The target is a dehydrogenase from Paenibacillaceae, possibly a single domain of it.

Target sequence: MKHQAKNQQPELPKARNIRRTCQSELYRAIKRMKVWIPEDKVKAAEKLYFQKVAANLVWIHENRSNRQKQLEWWEAHVCDELVAILEVDRQRFADAFKDAYGG

Starting nanobody, numbered sequentially along the chain: QVQLVESGGGLVQSGDSLRLSCTASGRDFSLYNLGWYRQAPGKRRELVADILLIDVTNYADSVKGRFTISRDNTKDTVYLQMNSLKPEDTAVYYCNANRGYGSPDYWGKGTQVTVSS

Predicted structure:
Amino acid sequence: MKHQAKNQQPELPKARNIRRTCQSELYRAIKRMKVWIPEDKVKAAEKLYFQKVAANLVWIHENRSNRQKQLEWWEAHVCDELVAILEVDRQRFADAFKDAYGG
Amino acid sequence: QVQLVESGGGLVQSGDSLRLSCTASGRDFSLYNLGWYRQAPGKRRELVADILLIDVTNYADSVKGRFTISRDNTKDTVYLQMNSLKPEDTAVYYCNANRGYGSPDYWGKGTQVTVSS
Repeated sequence: MKHQAKNQQPELPKARNIRRTCQSELYRAIKRMKVWIPEDKVKAAEKLYFQKVAANLVWIHENRSNRQKQLEWWEAHVCDELVAILEVDRQRFADAFKDAYGG
Repeated sequence: QVQLVESGGGLVQSGDSLRLSCTASGRDFSLYNLGWYRQAPGKRRELVADILLIDVTNYADSVKGRFTISRDNTKDTVYLQMNSLKPEDTAVYYCNANRGYGSPDYWGKGTQVTVSS
């Protein structure tokens, strides 16, 4: 019985790749808003976003081919905390993030 | 469903070390984020340390450099090595297991750690 459960772990992305993806997604959203944001706030937002993705990695991996479902999760559970750190308009940020997510 | 049992708590003196253990029962232990929380009387439960699925660790500022979290998936166990204990570390320590969004958190019953001056 041991050979079934222990051999079926999901192949998950590495921490380095997750971190770079989070940075890129935030950069693209911020760029679309055309506002200047202090670097310390951007770094804090990157750290928070990475932690949210890492903590929810199983769900994200299971839904990796459903961008709409991932965006709904992000808007429901991540967006507000990022807005609080970046001190930007929520609607502008959410719209910019969703617009950039595919690209 | 996951059941968590903590052990290793006790009464120690300031400067001592303790090692807490939390053993899990249930399938797929290796697929859980694991953490230690603590709650002192009259305070809210706070995160002490966690170890996420991809071995990302986080520590409360008050314990950085003194506490170390680790996991052993072959024993279905998460550990908290607590060095240089201080009276302010006195609390009930709880083990947590979670898979994040879409899944419930599981908690142990807690183990008391008391650090006398």

All structures and binding outcomes here come from predicted complexes and were computed rather than measured.

The first trial, R99A, replaced a CDR3 arginine that formed a salt bridge with target Glu62. The prediction was essentially unchanged, and the starting design remained the current lead. Ala99 only grazed target Ala55, so the lost salt bridge apparently contributed little.

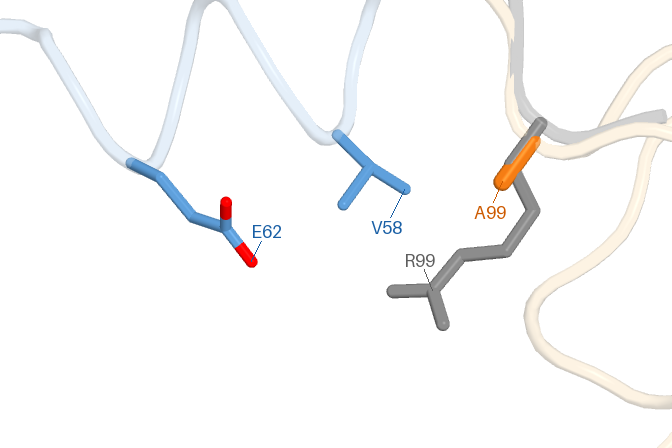
R99A beside target Val58 and Glu62, with the old side chain gray, the new one orange and target residues blue. Dashes in these pictures mark polar contacts in a single prediction; the text follows the consensus of the predictions, so the two can differ.

Trial 2 combined R27W+S30H+L52W+Y101L. In CDR1, Arg27 had no lasting contact and Ser30 hydrogen-bonded to target Gln9. Leu52 in CDR2 lay against target Ala54 and Ala55, while Tyr101 in CDR3 rested on target Trp59, Trp73 and His77 and made a backbone hydrogen bond to target Asn56. The variant came out far behind in the prediction. It had no reliable docking arrangement, leaving the cause unresolved.

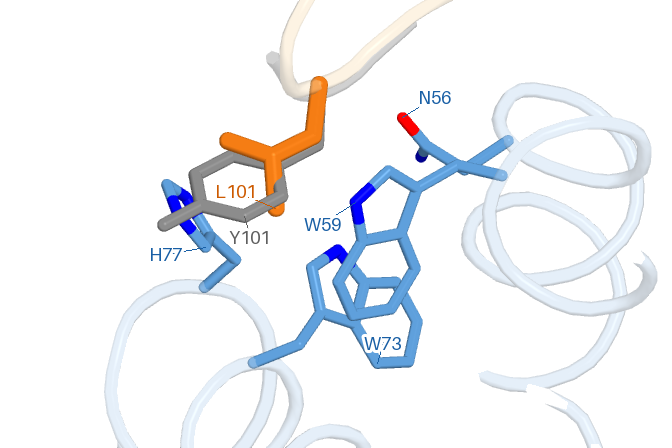
Y101L with target Asn56, Trp59, Trp73 and His77.

Trial 3 was L52W+I54V+N58L+G100N. Besides Leu52, this replaced Ile54, which contacted target Ala15 and Ala54; Asn58, which hydrogen-bonded to target Gln51; and Gly100, which skimmed target Ala55 and Asn56. The predicted effect was strongly negative. Trp52 added target Gln51 and Asn100 hydrogen-bonded to the backbone of target Ala55, but Val54 made only faint contacts and Leu58 had no steady partner. A looser CDR2 fit or crowding at position 100 could have been responsible.

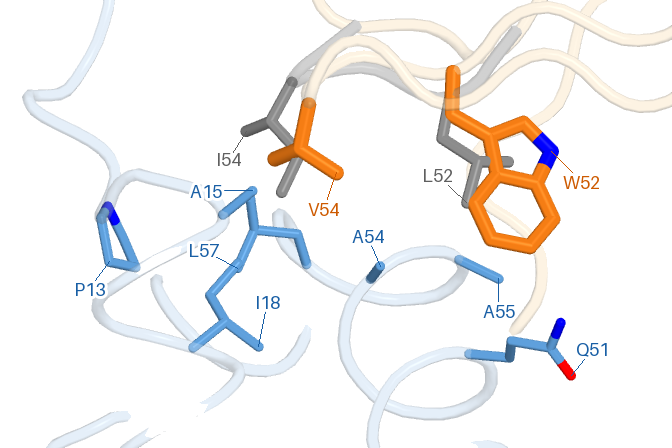
I54V and L52W near target Ala15, Gln51, Ala54 and Ala55.

G100R+Y101P, in trial 4, changed the lightly touching glycine and the tyrosine on the target's aromatic patch. This pair fell far behind in the prediction. Arg100 formed a salt bridge with target Glu62, and Pro101 still met target Trp59 and Trp73, but the His77 contact and the bond to Asn56 disappeared. Proline lacks a backbone NH, and exchanging flexible glycine alongside it may have distorted the loop.

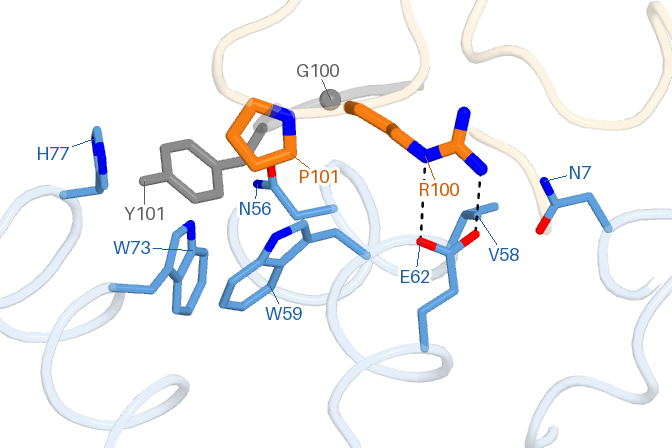
Y101P and G100R with target Asn56, Trp59, Glu62, Trp73 and His77.

Trial 5, L34M+Y101T, paired a CDR1 leucine that had no stable target contact with the same tyrosine. The predicted effect was neutral, so neither replacement was kept. Met34 stayed out of the interface. Thr101 preserved the backbone bond, lay against both target tryptophans and added hydrogen bonds to target Asn56 and Trp73, which may have compensated for losing the ring.

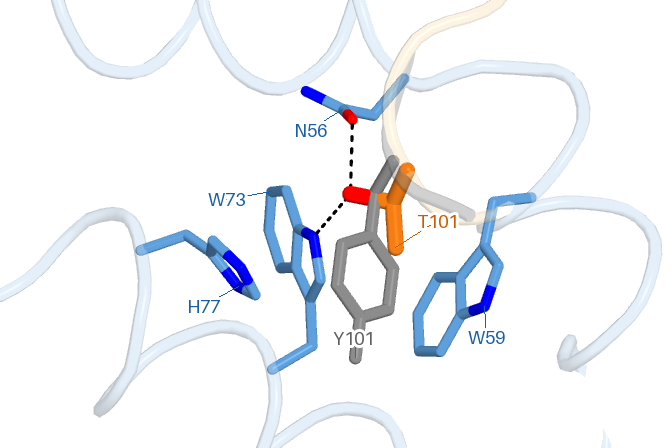
Y101T among target Asn56, Trp59, Trp73 and His77.

In trial 6, L52F+L53P+I54F+Y101P altered Tyr101 and the CDR2 stretch that covered target Ala54, Ala55 and Ala15, including Leu53 against target Leu12. The prediction placed it far behind, without a dependable binding position. Prolines in both loops might have disturbed the backbone, so the result said little about the phenylalanines.

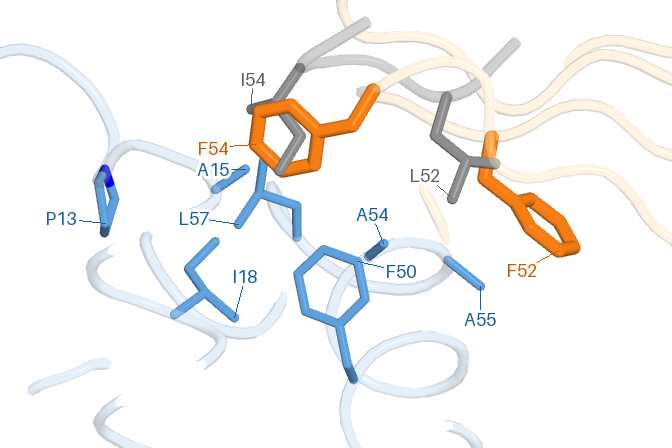
I54F and L52F near target Ala15, Ile18, Phe50, Ala54 and Ala55.

Trial 7, L52G+L53M, replaced the leucines resting on the target's Ala54, Ala55 and Leu12. Its predicted effect was sharply negative. No trustworthy complex emerged, though glycine would plausibly leave the target's small hydrophobic alanines uncovered.

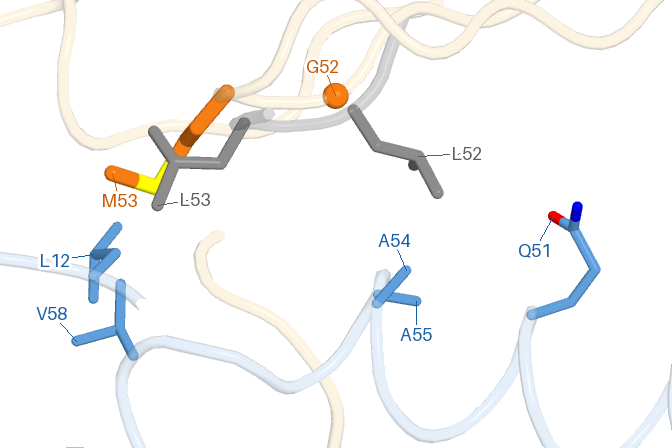
L53M and L52G laid onto the earlier design's pose, near target Leu12, Ala54 and Ala55.

Trial 8 tested G100H alone, at the glycine that brushed target Ala55 and Asn56. It came out far behind in the prediction. His100 pressed against target Asn56 and Trp59, and these added contacts did not explain the loss. The loop may need glycine's small size or its backbone freedom.

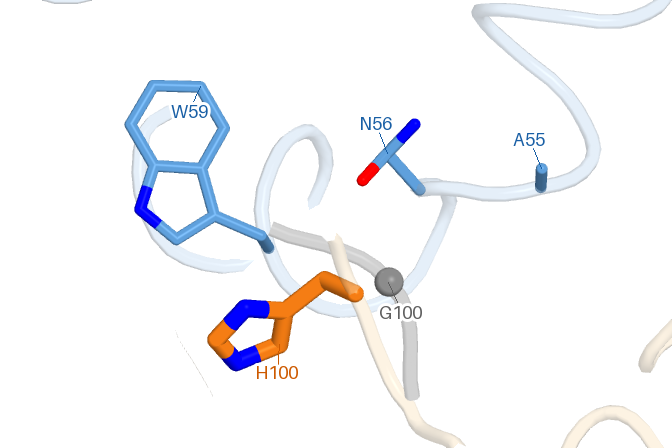
G100H beside target Ala55, Asn56 and Trp59.

Trial 9, N58I, replaced the CDR2 asparagine hydrogen-bonded to target Gln51. The predicted effect was positive, and this variant became the current lead. Ile58 lay against Gln51, binder Val56 gained target Ala54, and binder Lys64 approached the like-charged target Lys47. An exposed hydrogen bond competes with water, so nonpolar contact may have been worth more. Shape could also matter, since leucine had found no steady contact here in trial 3, albeit among other changes.

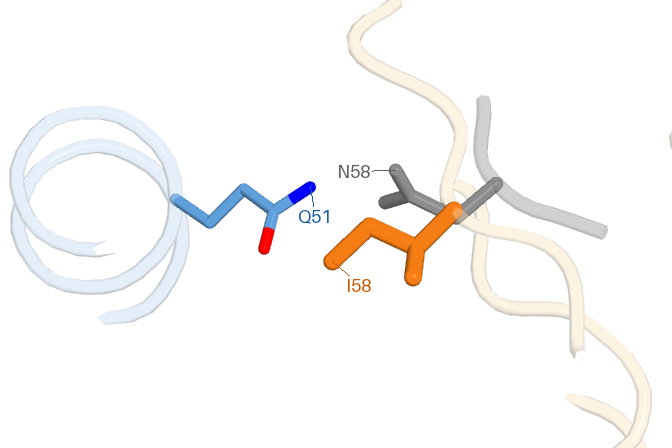
N58I next to target Gln51.

Trial 10 applied I54F+R99K to that lead, in which Ile54 touched target Ala15 and Leu57 and Arg99 paired with target Glu62. The variant came out ahead in the prediction, and both replacements were carried forward. Phe54 spread across target Lys14, Ala15, Ile18, Phe50 and Leu57, while Lys99 lost the salt bridge. Binder Leu52 gained target Gln51, Val56 lost its new contact, and the like-charge approach vanished. A larger ring filling a mostly hydrophobic pocket was the likeliest explanation, although it was not tested alone.

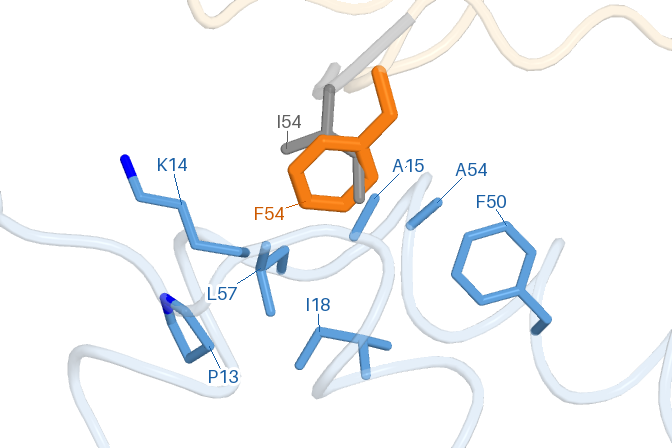
I54F amid target Lys14, Ala15, Ile18, Phe50 and Leu57.

D105G, in trial 11, removed a CDR3 aspartate with no persistent target contact. The prediction stayed level and the current lead stood. Gly105 was equally uninvolved, as expected away from the interface.

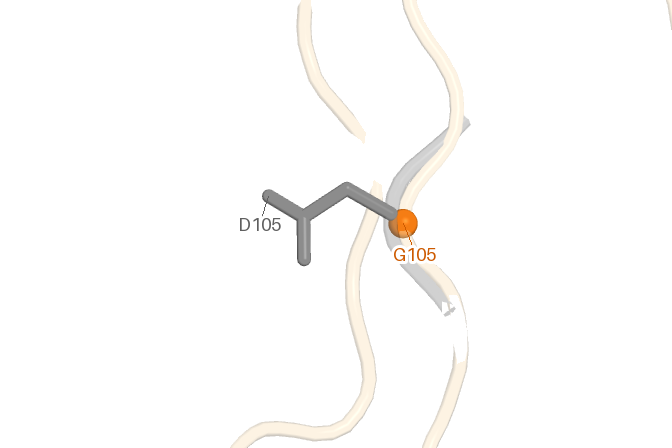
D105G, with no target residue close enough to be drawn.

Trial 12 was N33K+F54L. Asn33 in CDR1 sat against target Ala55 and hydrogen-bonded to its backbone, and Phe54 occupied the pocket around target Ile18 and Phe50. The predicted effect was heavily negative. Lys33 made no steady contact, and Leu54 retained only target Ala15 and Leu57. Either the lost hydrogen bond or the underfilled pocket could account for this.

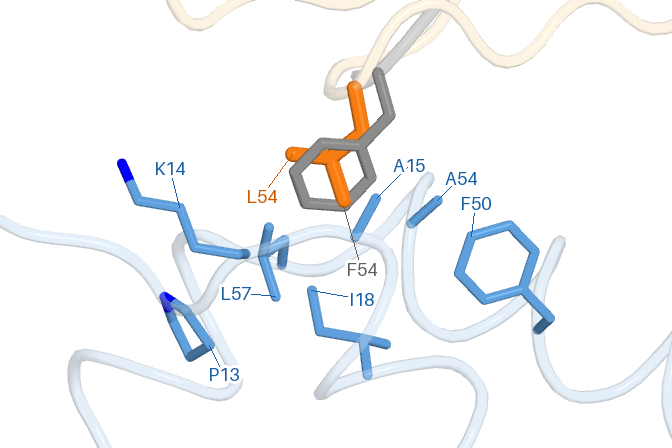
F54L with target Lys14, Ala15, Ile18, Phe50 and Leu57.

In trial 13, L53V+I58T shortened Leu53, now against target Leu57, and replaced Ile58, against target Gln51. The variant came out behind in the prediction. Val53 kept its contact, but Thr58 scarcely reached Gln51. Reduced hydrophobic coverage at one or both positions was a plausible cause.

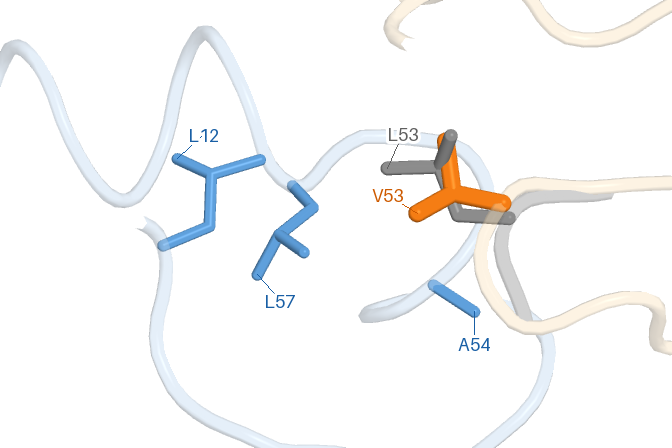
L53V near target Leu12, Ala54 and Leu57.

Trial 14, D28E, lengthened a CDR1 aspartate that grazed target Asn7 and Gln9. It drew level with the current lead in the prediction and was not adopted. Glu28 had no lasting contact, suggesting that those glancing interactions mattered little.

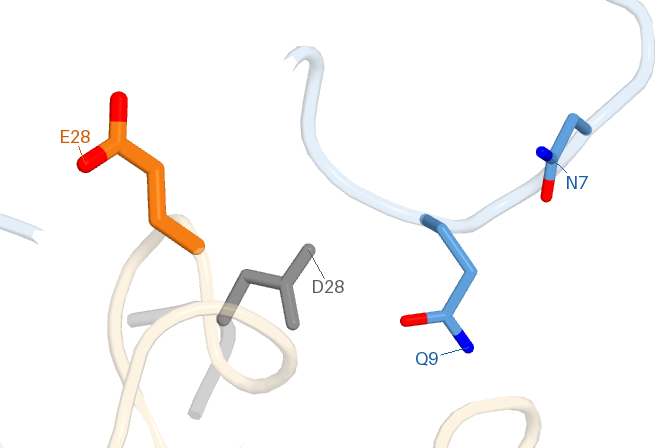
D28E near target Asn7 and Gln9.

Trial 15 combined S30R+L52F+L53F+D105G. Ser30 by then only brushed target Gln9, Leu52 contacted target Gln51, Ala54 and Ala55, Leu53 met target Leu57, and Asp105 had no partner. The predicted effect was positive, making this the current lead. Arg30 lay along Gln9, Phe52 kept the alanines, and Phe53 covered target Leu12, Ala54, Leu57 and Val58. Binder Val56 also gained target Gln51 and Ala54. Broader hydrophobic burial probably helped, but only D105G had been tested separately, with no predicted change.

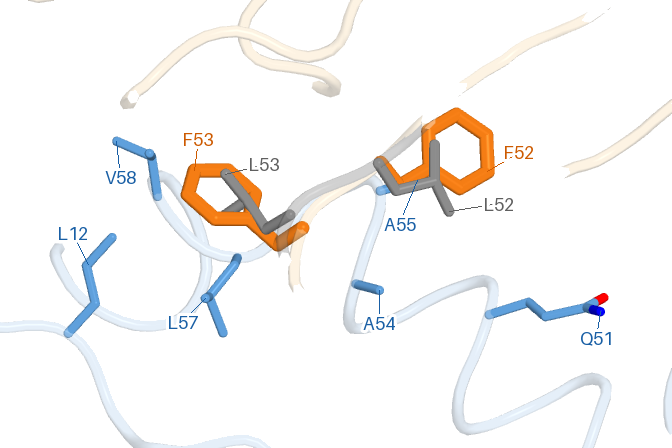
L53F and L52F with target Leu12, Ala54, Ala55, Leu57 and Val58.

Trial 16 was D28E+R30K+I58Q+G100F. Asp28 skimmed target Gln9 and Arg30 rested on it, Ile58 lay against target Gln51, and Gly100 brushed target Ala55 and Asn56. The prediction put this variant behind. Glu28 and Lys30 had no steady contacts, and Gln58 hydrogen-bonded to Gln51. Phe100 met target Asn56, Trp59 and Trp73, while Tyr101 lost the aromatic patch and moved against target Ala55. The new ring seemingly displaced its neighbor, though the other replacements may have contributed.

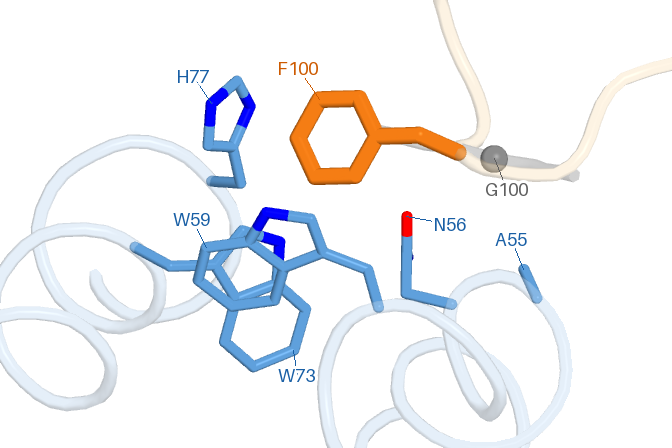
G100F with target Asn56, Trp59, Trp73 and His77.

The best design overall came from trial 15 and carried S30R+L52F+L53F+I54F+N58I+R99K+D105G. It came out far ahead of the start in the prediction, with a confidently modelled interface.

Final sequence: QVQLVESGGGLVQSGDSLRLSCTASGRDFRLYNLGWYRQAPGKRRELVADIFFFDVTIYADSVKGRFTISRDNTKDTVYLQMNSLKPEDTAVYYCNANKGYGSPGYWGKGTQVTVSS

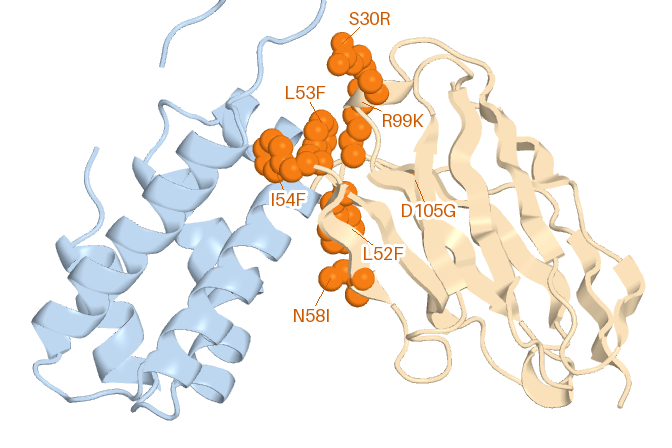
The final complex, with the target pale blue, the binder pale orange and side chains differing from the start as orange spheres.

For this target, the predictions favored a broad hydrophobic CDR2 surface. Phenylalanines at binder positions 52, 53 and 54 covered the target helix around Ala54 to Val58 and reached target Leu12, Ala15, Ile18 and Phe50, while Val56 and Ile58 supplied branched nonpolar side chains beside target Gln51. In CDR1, the favored design kept Asn33 bonded to the backbone of target Ala55, with Arg30 and Leu31 against target Gln9 and Pro10. In CDR3, it kept glycine at 100 and a residue at 101 able to bond through its backbone to target Asn56 while contacting target Trp59 and Trp73; tyrosine did this, and threonine appeared tolerable.

The predictions argued against replacing Gly100, most directly with histidine. They also disfavored variants with loop prolines, smaller side chains at 52 to 54, or a return to polar residues at 58, although that evidence came from combined replacements. The salt bridge to target Glu62 and the side chains at binder positions 28 and 105 made little predicted difference.